# A nanobody against a KTSC domain

The target was a KTSC domain-containing protein from Bacteroidota, and the sequence used may represent just one domain of it. Its binding site combined a short loop with aromatic residues from neighbouring strands and side chains from nearby helices. All structures and binding effects described here were inferred by computation, and none was observed experimentally.

Target sequence: MYTFITNNFMKKYIYLFIFVVLLEGRIESQSCFDLPKRFYSYSQAINEIQNAIFKFKDKLPYGKSSWISSAFFYSCDGVNGYIVISTDKDKEYIHEKVPSRIWTEFKNAISSGSYYVKNIKGRYELILSR

Starting nanobody (VHH): QVQLQESGGGLVQAGGSLTLSCAVSGLTSDLYLVGWFRQAPGKEREFVAAILSIGGTTYYTDSVKGRFTISRDNAKNTVFLQMNSLKPEDTAVYYCAAVEVTFFVDYSDPSDYDYWGQGTQVTVSS

Co-folded model of the target and the binder:
């Protein structure tokens, strides 16, 4: 009796715990409007941006650069946003307040790697809190 | 349906100030961009300033930074362009424009704006 009740009780709480964790996961996925204006580190910024809900997202198609393995654009308003770039050497770069025009030109360039070096590198730098 | 009406243009001496107003009605989205463009005789329409409906982010062309300020009223149905330290090269017809943001928008490209006012003349005499 007590063992059976305890086992069913534990199963009930396991399912409630899973359900609460799933709800908390959905609730913890914050809107991009709730992101801080400044981050304390580049790794914090990249992690929070990749986990936030953005209304406008885009990515660089395969084969647009010899050294960029991936690039993503995250925009809350469709007018400007973040670029997160991963290289073939496992380096990550992040830019903020990038106009959507710049992303569109980068994505559509004959060589997105050359476009980055000429038009994005050294610009739109993410400014940390400290 | 969507209507934009500019007012506040006129003649002003160099170094003077002027405030343009754009009354906006008929927009159905909460996320929209309102911009000011200007066109001098013989020139193409050029971007001046823009303001986003959510968060209030502002954008300016380089030649007006520090002199012009774009803002919205509390009712969010009037957009203002405060123009200070005016120069003869600021002489143009000023247009208010708007777009509801449903995809990526270049705030500086007039072709990305769907709704336009009739324009108001600003003349800066030397």
């Amino acid at each position: 009796m007590y063992t059976f009740i305890t086992n069913n009780f534990m199963k009930k709480y396991i399912y409630l715990f899973i359900f609460v964790v799933l709800l908390e996961g959905r609730i913890e996925s914050q809107s991009c409007f709730d992101l801080p204006k400044r981050f304390y580190s580049y790794s914090q910024a990249i992690n929070e941006i990749q986990n936030a809900i953005f209304k406008f997202k885009d990515k660089l198609p395969y084969g647009k650069s010899s050294w960029i393995s991936s690039a993503f654009f995250y925009s809350c308003d469709g007018v400007n946003g973040y670029i997160v770039i991963s290289t073939d050497k496992d380096k990550e770069y992040i830019h903020e307040k990038v106009p959507s025009r710049i992303w569109t030109e980068f994505k559509n360039a004959i060589s997105s790697g050359s476009y980055y070096v000429k038009n994005i590198k050294g610009r739109y730098e993410l400014i940390l809190s400290r | 349906q969507v209507q934009l009406q500019e007012s506040g243009g006129g003649l002003v001496q160099a170094g003077g100030s002027l405030t343009l107003s754009c009354a906006v009605s008929g927009l159905t989205s909460d996320l929209y961009l309102v911009g000011w463009f200007r066109q001098a005789p013989g020139k193409e329409r050029e971007f001046v300033a823009a303001i986003l409906s959510i968060g209030g982010t502002t954008y300016y062309t380089d030649s007006v930074k520090g002199r012009f300020t774009i803002s919205r009223d509390n009712a969010k149905n009037t957009v203002f362009l405060q123009m200070n330290s005016l120069k003869p090269e600021d002489t143009a017809v000023y247009y208010c424009a708007a777009v509801e943001v449903t995809f990526f928008v270049d705030y500086s490209d007039p072709s990305d704006y769907d709704y336009w006012g009739q324009g108001t003349q600003v003349t800066v005499s030397s």

Residues are numbered sequentially along each chain, without an antibody numbering scheme. In the starting model, the nanobody's three binding loops, CDR1 to CDR3, gathered around the target loop running from Asp77 to Asn80. Each candidate was made from the current lead and compared with it.

## The far end of CDR3

The first candidate carried Pro110Ala, at a proline with no persistent target contact. The mutation was predicted to be tolerated, with no clear gain, so the lead was unchanged. Alanine made no lasting contact either, and the loop apparently did not depend on proline's rigidity.

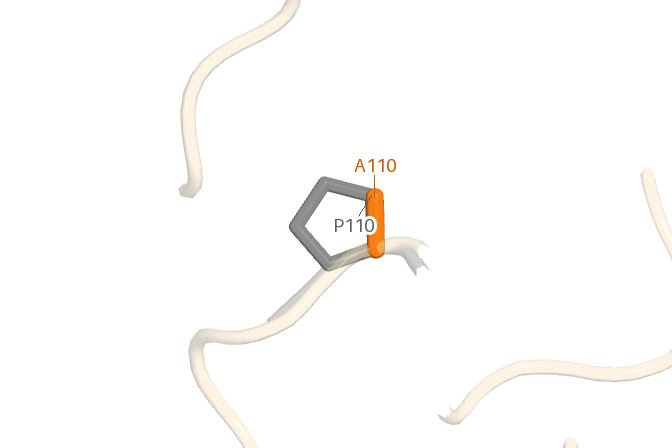
Pro110Ala, with the old side chain in gray and the new in orange; target residues, blue in these close-ups, are too distant to appear. The close-ups each come from a single predicted structure, whose polar contacts are dashed; the description keeps to bonds found in a majority of the models.

Asp114Lys reversed the charge of another residue that lacked a steady target partner. The prediction was severely damaging, and no reliable complex could be modelled. Interface contacts did not explain this, though the aspartate may have helped to hold CDR3 in shape.

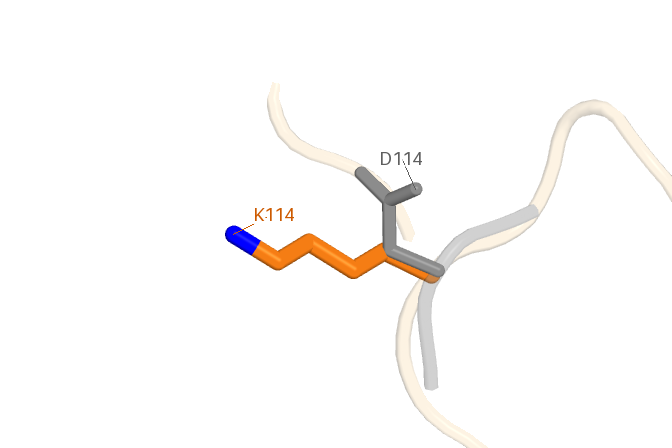
Asp114Lys, with no target residue near enough to be drawn.

Ser108Val placed a branched, nonpolar side chain where serine had no stable contact with the target. It was predicted to be damaging. Valine also formed none, so the contacts left the loss unexplained.

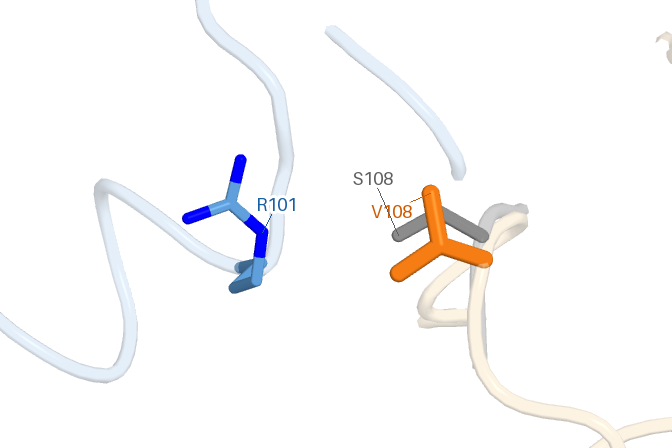
Ser108Val beside target Arg101.

Next door, Asp109Ser removed a negative charge that likewise had no regular partner on the target. This mutation was predicted to be advantageous and gave a new lead. Serine stayed clear of the target too, suggesting an indirect effect through charge or loop conformation.

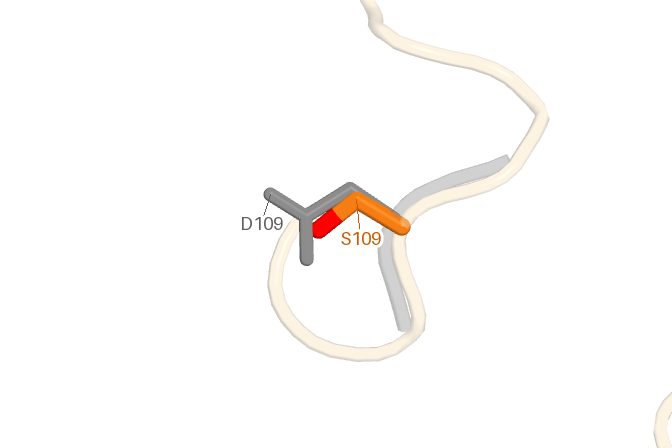
Asp109Ser, with no target residue within drawing range.

## Around the target loop and its aromatic neighbours

In CDR2, Leu52Thr shortened a side chain that had rested against target Asp77. The candidate became the current lead, its mutation predicted to be advantageous. Threonine only grazed target Asp77 and Val79, although later models of the lead showed it settled against Val79. A small, partly polar residue probably suited the vicinity of a carboxylate better than leucine did.

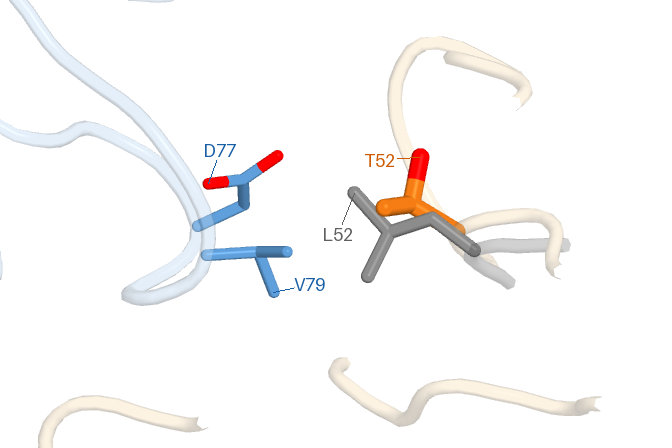
Leu52Thr with target Asp77 and Val79.

Phe103Arg + Phe104Leu replaced adjacent aromatics in CDR3. Binder Phe103 had merely brushed target Phe56 and Gly78, whereas Phe104 had packed against target Phe56, Asp58, Phe73, Gly78 and Ser100. Together they were predicted to be advantageous, and both were carried forward. Arginine kept the same light contacts, and leucine retained every partner except Asp58. Leucine plausibly still filled the hydrophobic patch while arginine suited a more exposed position, but this candidate could not apportion the credit.

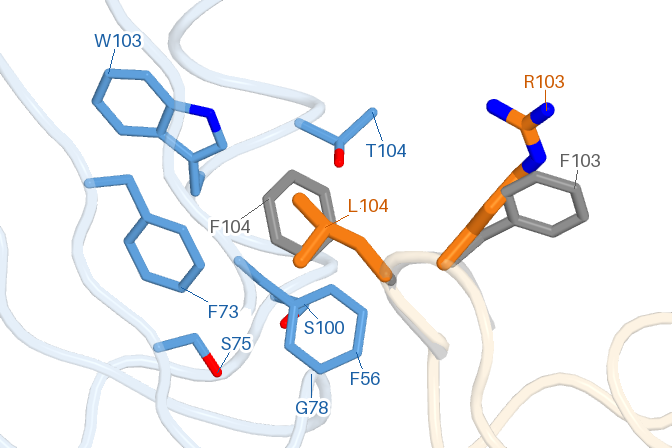
Phe103Arg + Phe104Leu with target Phe56, Phe73, Ser75, Gly78, Ser100, Trp103 and Thr104.

Val101Leu + Arg103Gly altered a valine seated on target Phe56 and Gly78, along with the arginine that skimmed the same residues. The pair was predicted to be damaging. Leucine lay against target Asp77 and Val79 instead, glycine kept the faint contacts, and binder Leu31 lost its packing on target Lys55. The longer side chain may have fitted poorly, or glycine may have loosened the loop.

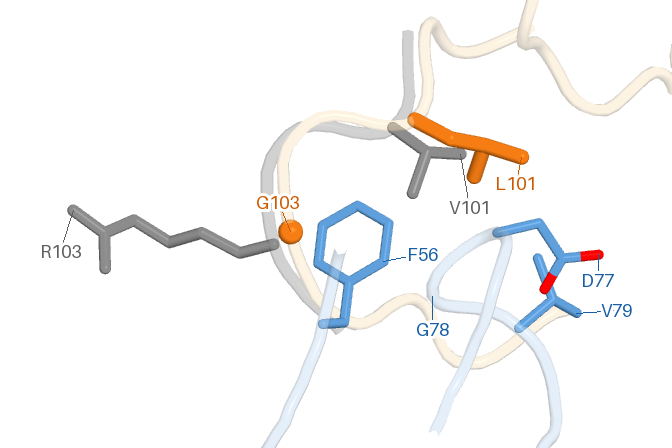
Val101Leu + Arg103Gly with target Phe56, Asp77, Gly78 and Val79.

Tyr107Asp exchanged a ring that spanned target Val79 and Pro99 for a short acid. A damaging effect was predicted. Aspartate reached Val79 but not Pro99, and binder Val101 lost contact with target Gly78. Binder Thr52 gained packing, and Tyr59 a hydrogen bond, with target Asp77, but these apparently did not compensate for removing the ring from a nonpolar surface.

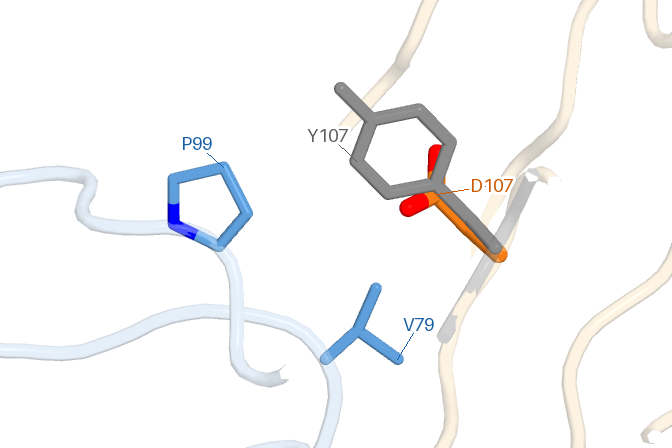
Tyr107Asp with target Val79 and Pro99.

Val101Lys put a long, charged side chain in place of the valine on target Phe56 and Gly78. It was predicted to be highly damaging, leaving no trustworthy binding orientation. Although target Asp77 was nearby, the position seemed to need compact nonpolar packing more than a positive charge.

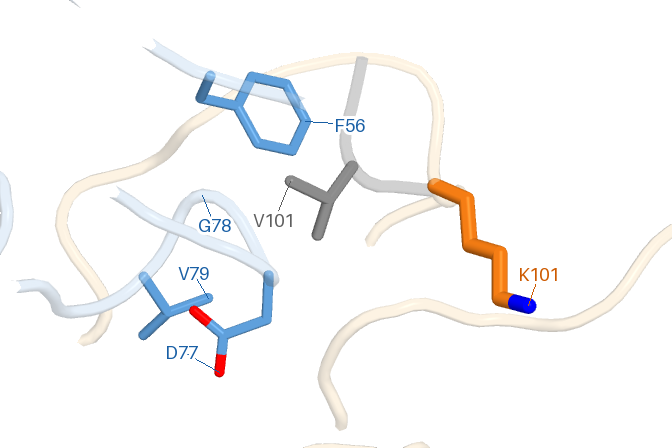
Val101Lys laid onto the earlier lead's pose, with target Phe56, Asp77, Gly78 and Val79.

Binder Val105, whose backbone was hydrogen-bonded to that of target Gly78, was changed in Val105Tyr. The mutation was predicted to be severely damaging, and the model no longer placed the nanobody with confidence. Tyrosine has the same backbone groups, so its bulk may have prevented the close approach or loop shape that the bond required.

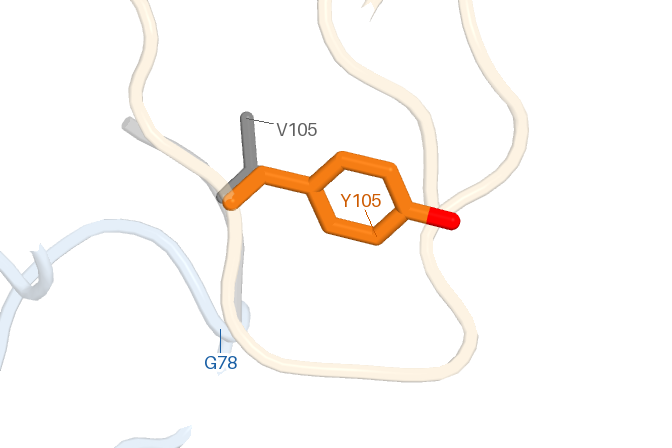
Val105Tyr with target Gly78.

## Positions across the three binding loops

Leu33Tyr + Ser108Gly combined mutations in CDR1 and CDR3. The leucine had packed on target Val79, and by this stage the serine lightly touched target Arg101. The combination was predicted to be strongly damaging and yielded no dependable complex. Crowding by tyrosine and added flexibility from glycine were both possible causes.

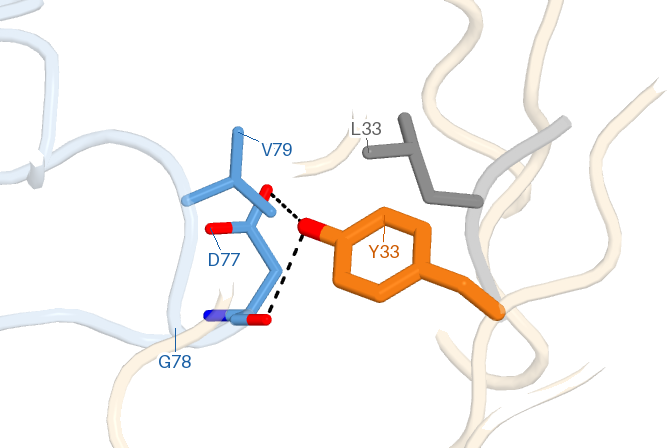
Leu33Tyr, one mutation of the pair, with target Asp77, Gly78 and Val79.

Thr57Tyr + Val101Ala enlarged a CDR2 residue in slight contact with target Asn80 and trimmed the valine on target Phe56 and Gly78. Here the predicted effect was very damaging. Tyrosine packed on target Lys97, while alanine touched target Phe56 and Asp77 and formed a backbone hydrogen bond with Lys55. Binder Val105 gained a backbone hydrogen bond to target Ser100. The new contacts may have reflected a shifted, poorer fit, for which neither mutation alone could be blamed.

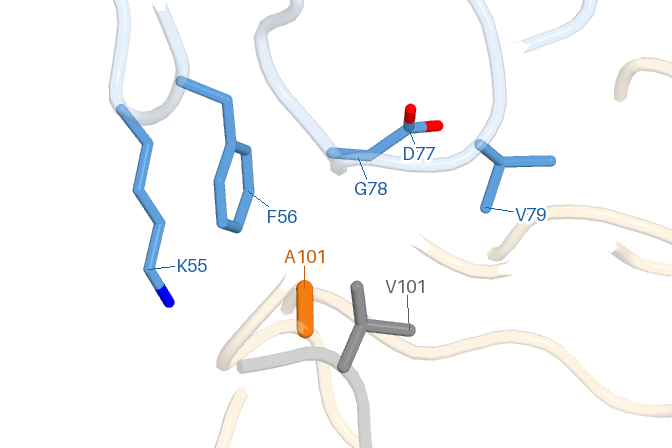
Val101Ala, one mutation of the pair, with target Lys55, Phe56, Asp77, Gly78 and Val79.

Arg103Phe restored the original residue where arginine had glancing contact with target Phe56 and Gly78, leaving binder Leu104 in place. The reversion was predicted to be damaging, which showed that arginine contributed to the lead's modelled advantage. Phenylalanine's contacts were equally slight and did not explain the difference. A long polar side chain perhaps suited this fringe position better than a poorly buried ring.

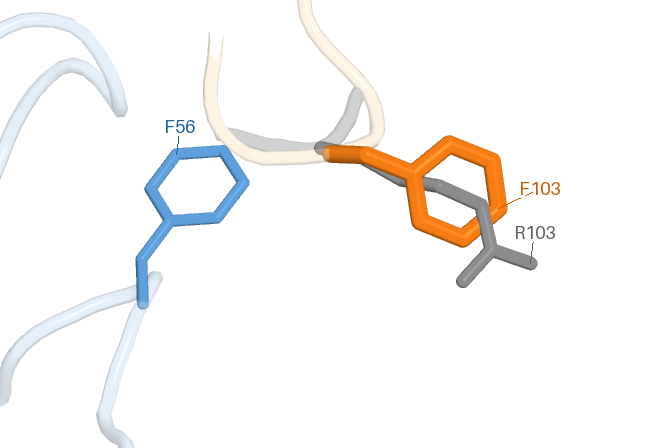
Arg103Phe with target Phe56.

Leu104Tyr returned an aromatic ring to the position that packed against target Phe56, Phe73, Gly78 and Ser100. Predicted to be severely damaging, it left the binding mode unresolved. Because phenylalanine had been accommodated here earlier, the likely difficulty was tyrosine's hydroxyl, which adds length and is costly to bury without a partner.

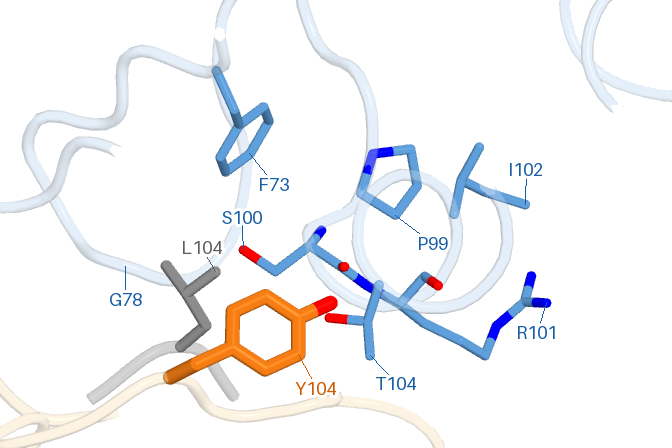
Leu104Tyr laid onto the earlier lead's pose, with target Phe73, Gly78, Pro99, Ser100, Arg101, Ile102 and Thr104.

Leu33Glu + Thr52Gln changed two binder residues that both leaned on target Val79. This pairing was predicted to be highly damaging, and no credible complex emerged. Longer polar side chains probably covered the valine poorly, and glutamate may also have been repelled by target Asp77, though the two mutations were not tested separately.

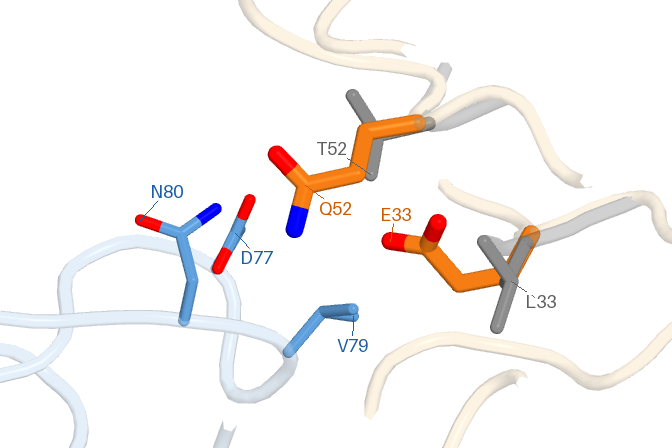
Leu33Glu + Thr52Gln laid onto the earlier lead's pose, with target Asp77, Val79 and Asn80.

In CDR1, Leu31Phe enlarged a side chain lying against target Lys55, Phe56 and Asp77. The substitution was predicted to be damaging. Phenylalanine kept Lys55 and reached target Phe33 but gave up Phe56 and Asp77, suggesting that the rigid ring could not occupy leucine's niche.

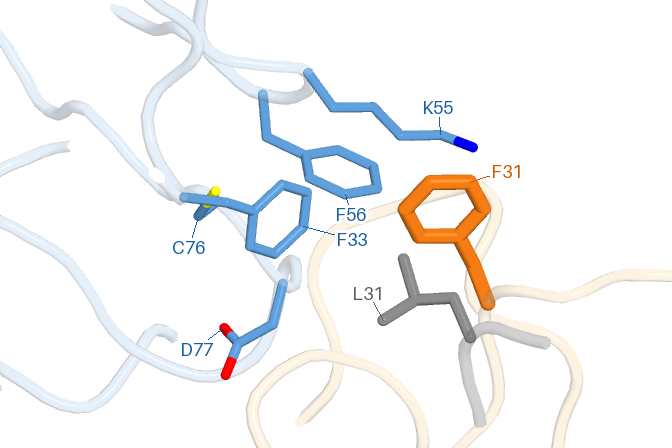
Leu31Phe with target Phe33, Lys55, Phe56, Cys76 and Asp77.

## The interface as a whole

The best design carried Leu52Thr + Phe103Arg + Phe104Leu + Asp109Ser. It was predicted to bind far better than the starting nanobody, and its interface was modelled with confidence.

Final nanobody: QVQLQESGGGLVQAGGSLTLSCAVSGLTSDLYLVGWFRQAPGKEREFVAAITSIGGTTYYTDSVKGRFTISRDNAKNTVFLQMNSLKPEDTAVYYCAAVEVTRLVDYSSPSDYDYWGQGTQVTVSS

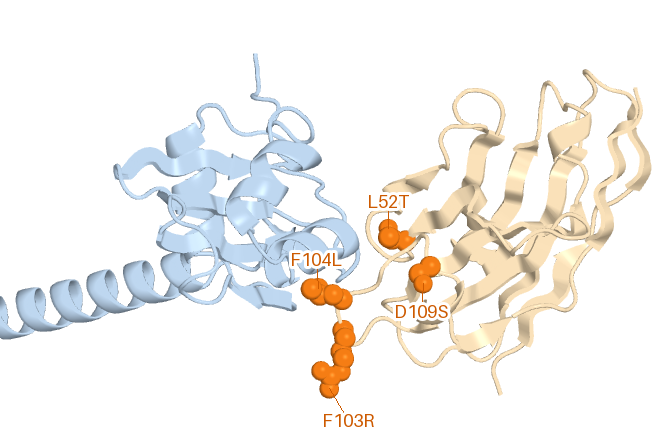
The final complex, with the target in pale blue, the nanobody in pale orange and the side chains that differ from the start as orange spheres.

The predictions favored compact nonpolar side chains around target Phe56, supplied by binder Leu31, Val101 and Leu104, the last also reaching target Phe73. Binder Val105 paired its backbone with target Gly78. Target Val79 was covered by binder Leu33, the small Thr52 and the rings of Tyr59 and Tyr107, which respectively added a hydrogen bond to target Asn80 and packing on target Pro99. Binder Ile54 on target Phe33 and binder Asp106 on target Arg101 completed the interface, although neither was varied.

At the binder's margins, the models preferred arginine to phenylalanine at 103, serine to valine at 108, serine to aspartate at 109 and aspartate to lysine at 114. They argued against larger aromatics at 31 and 105, tyrosine at 104, and charged replacements for Val101 or Tyr107. Overall they favored a snug fit around the target loop, with polar groups left free to reach water or a partner.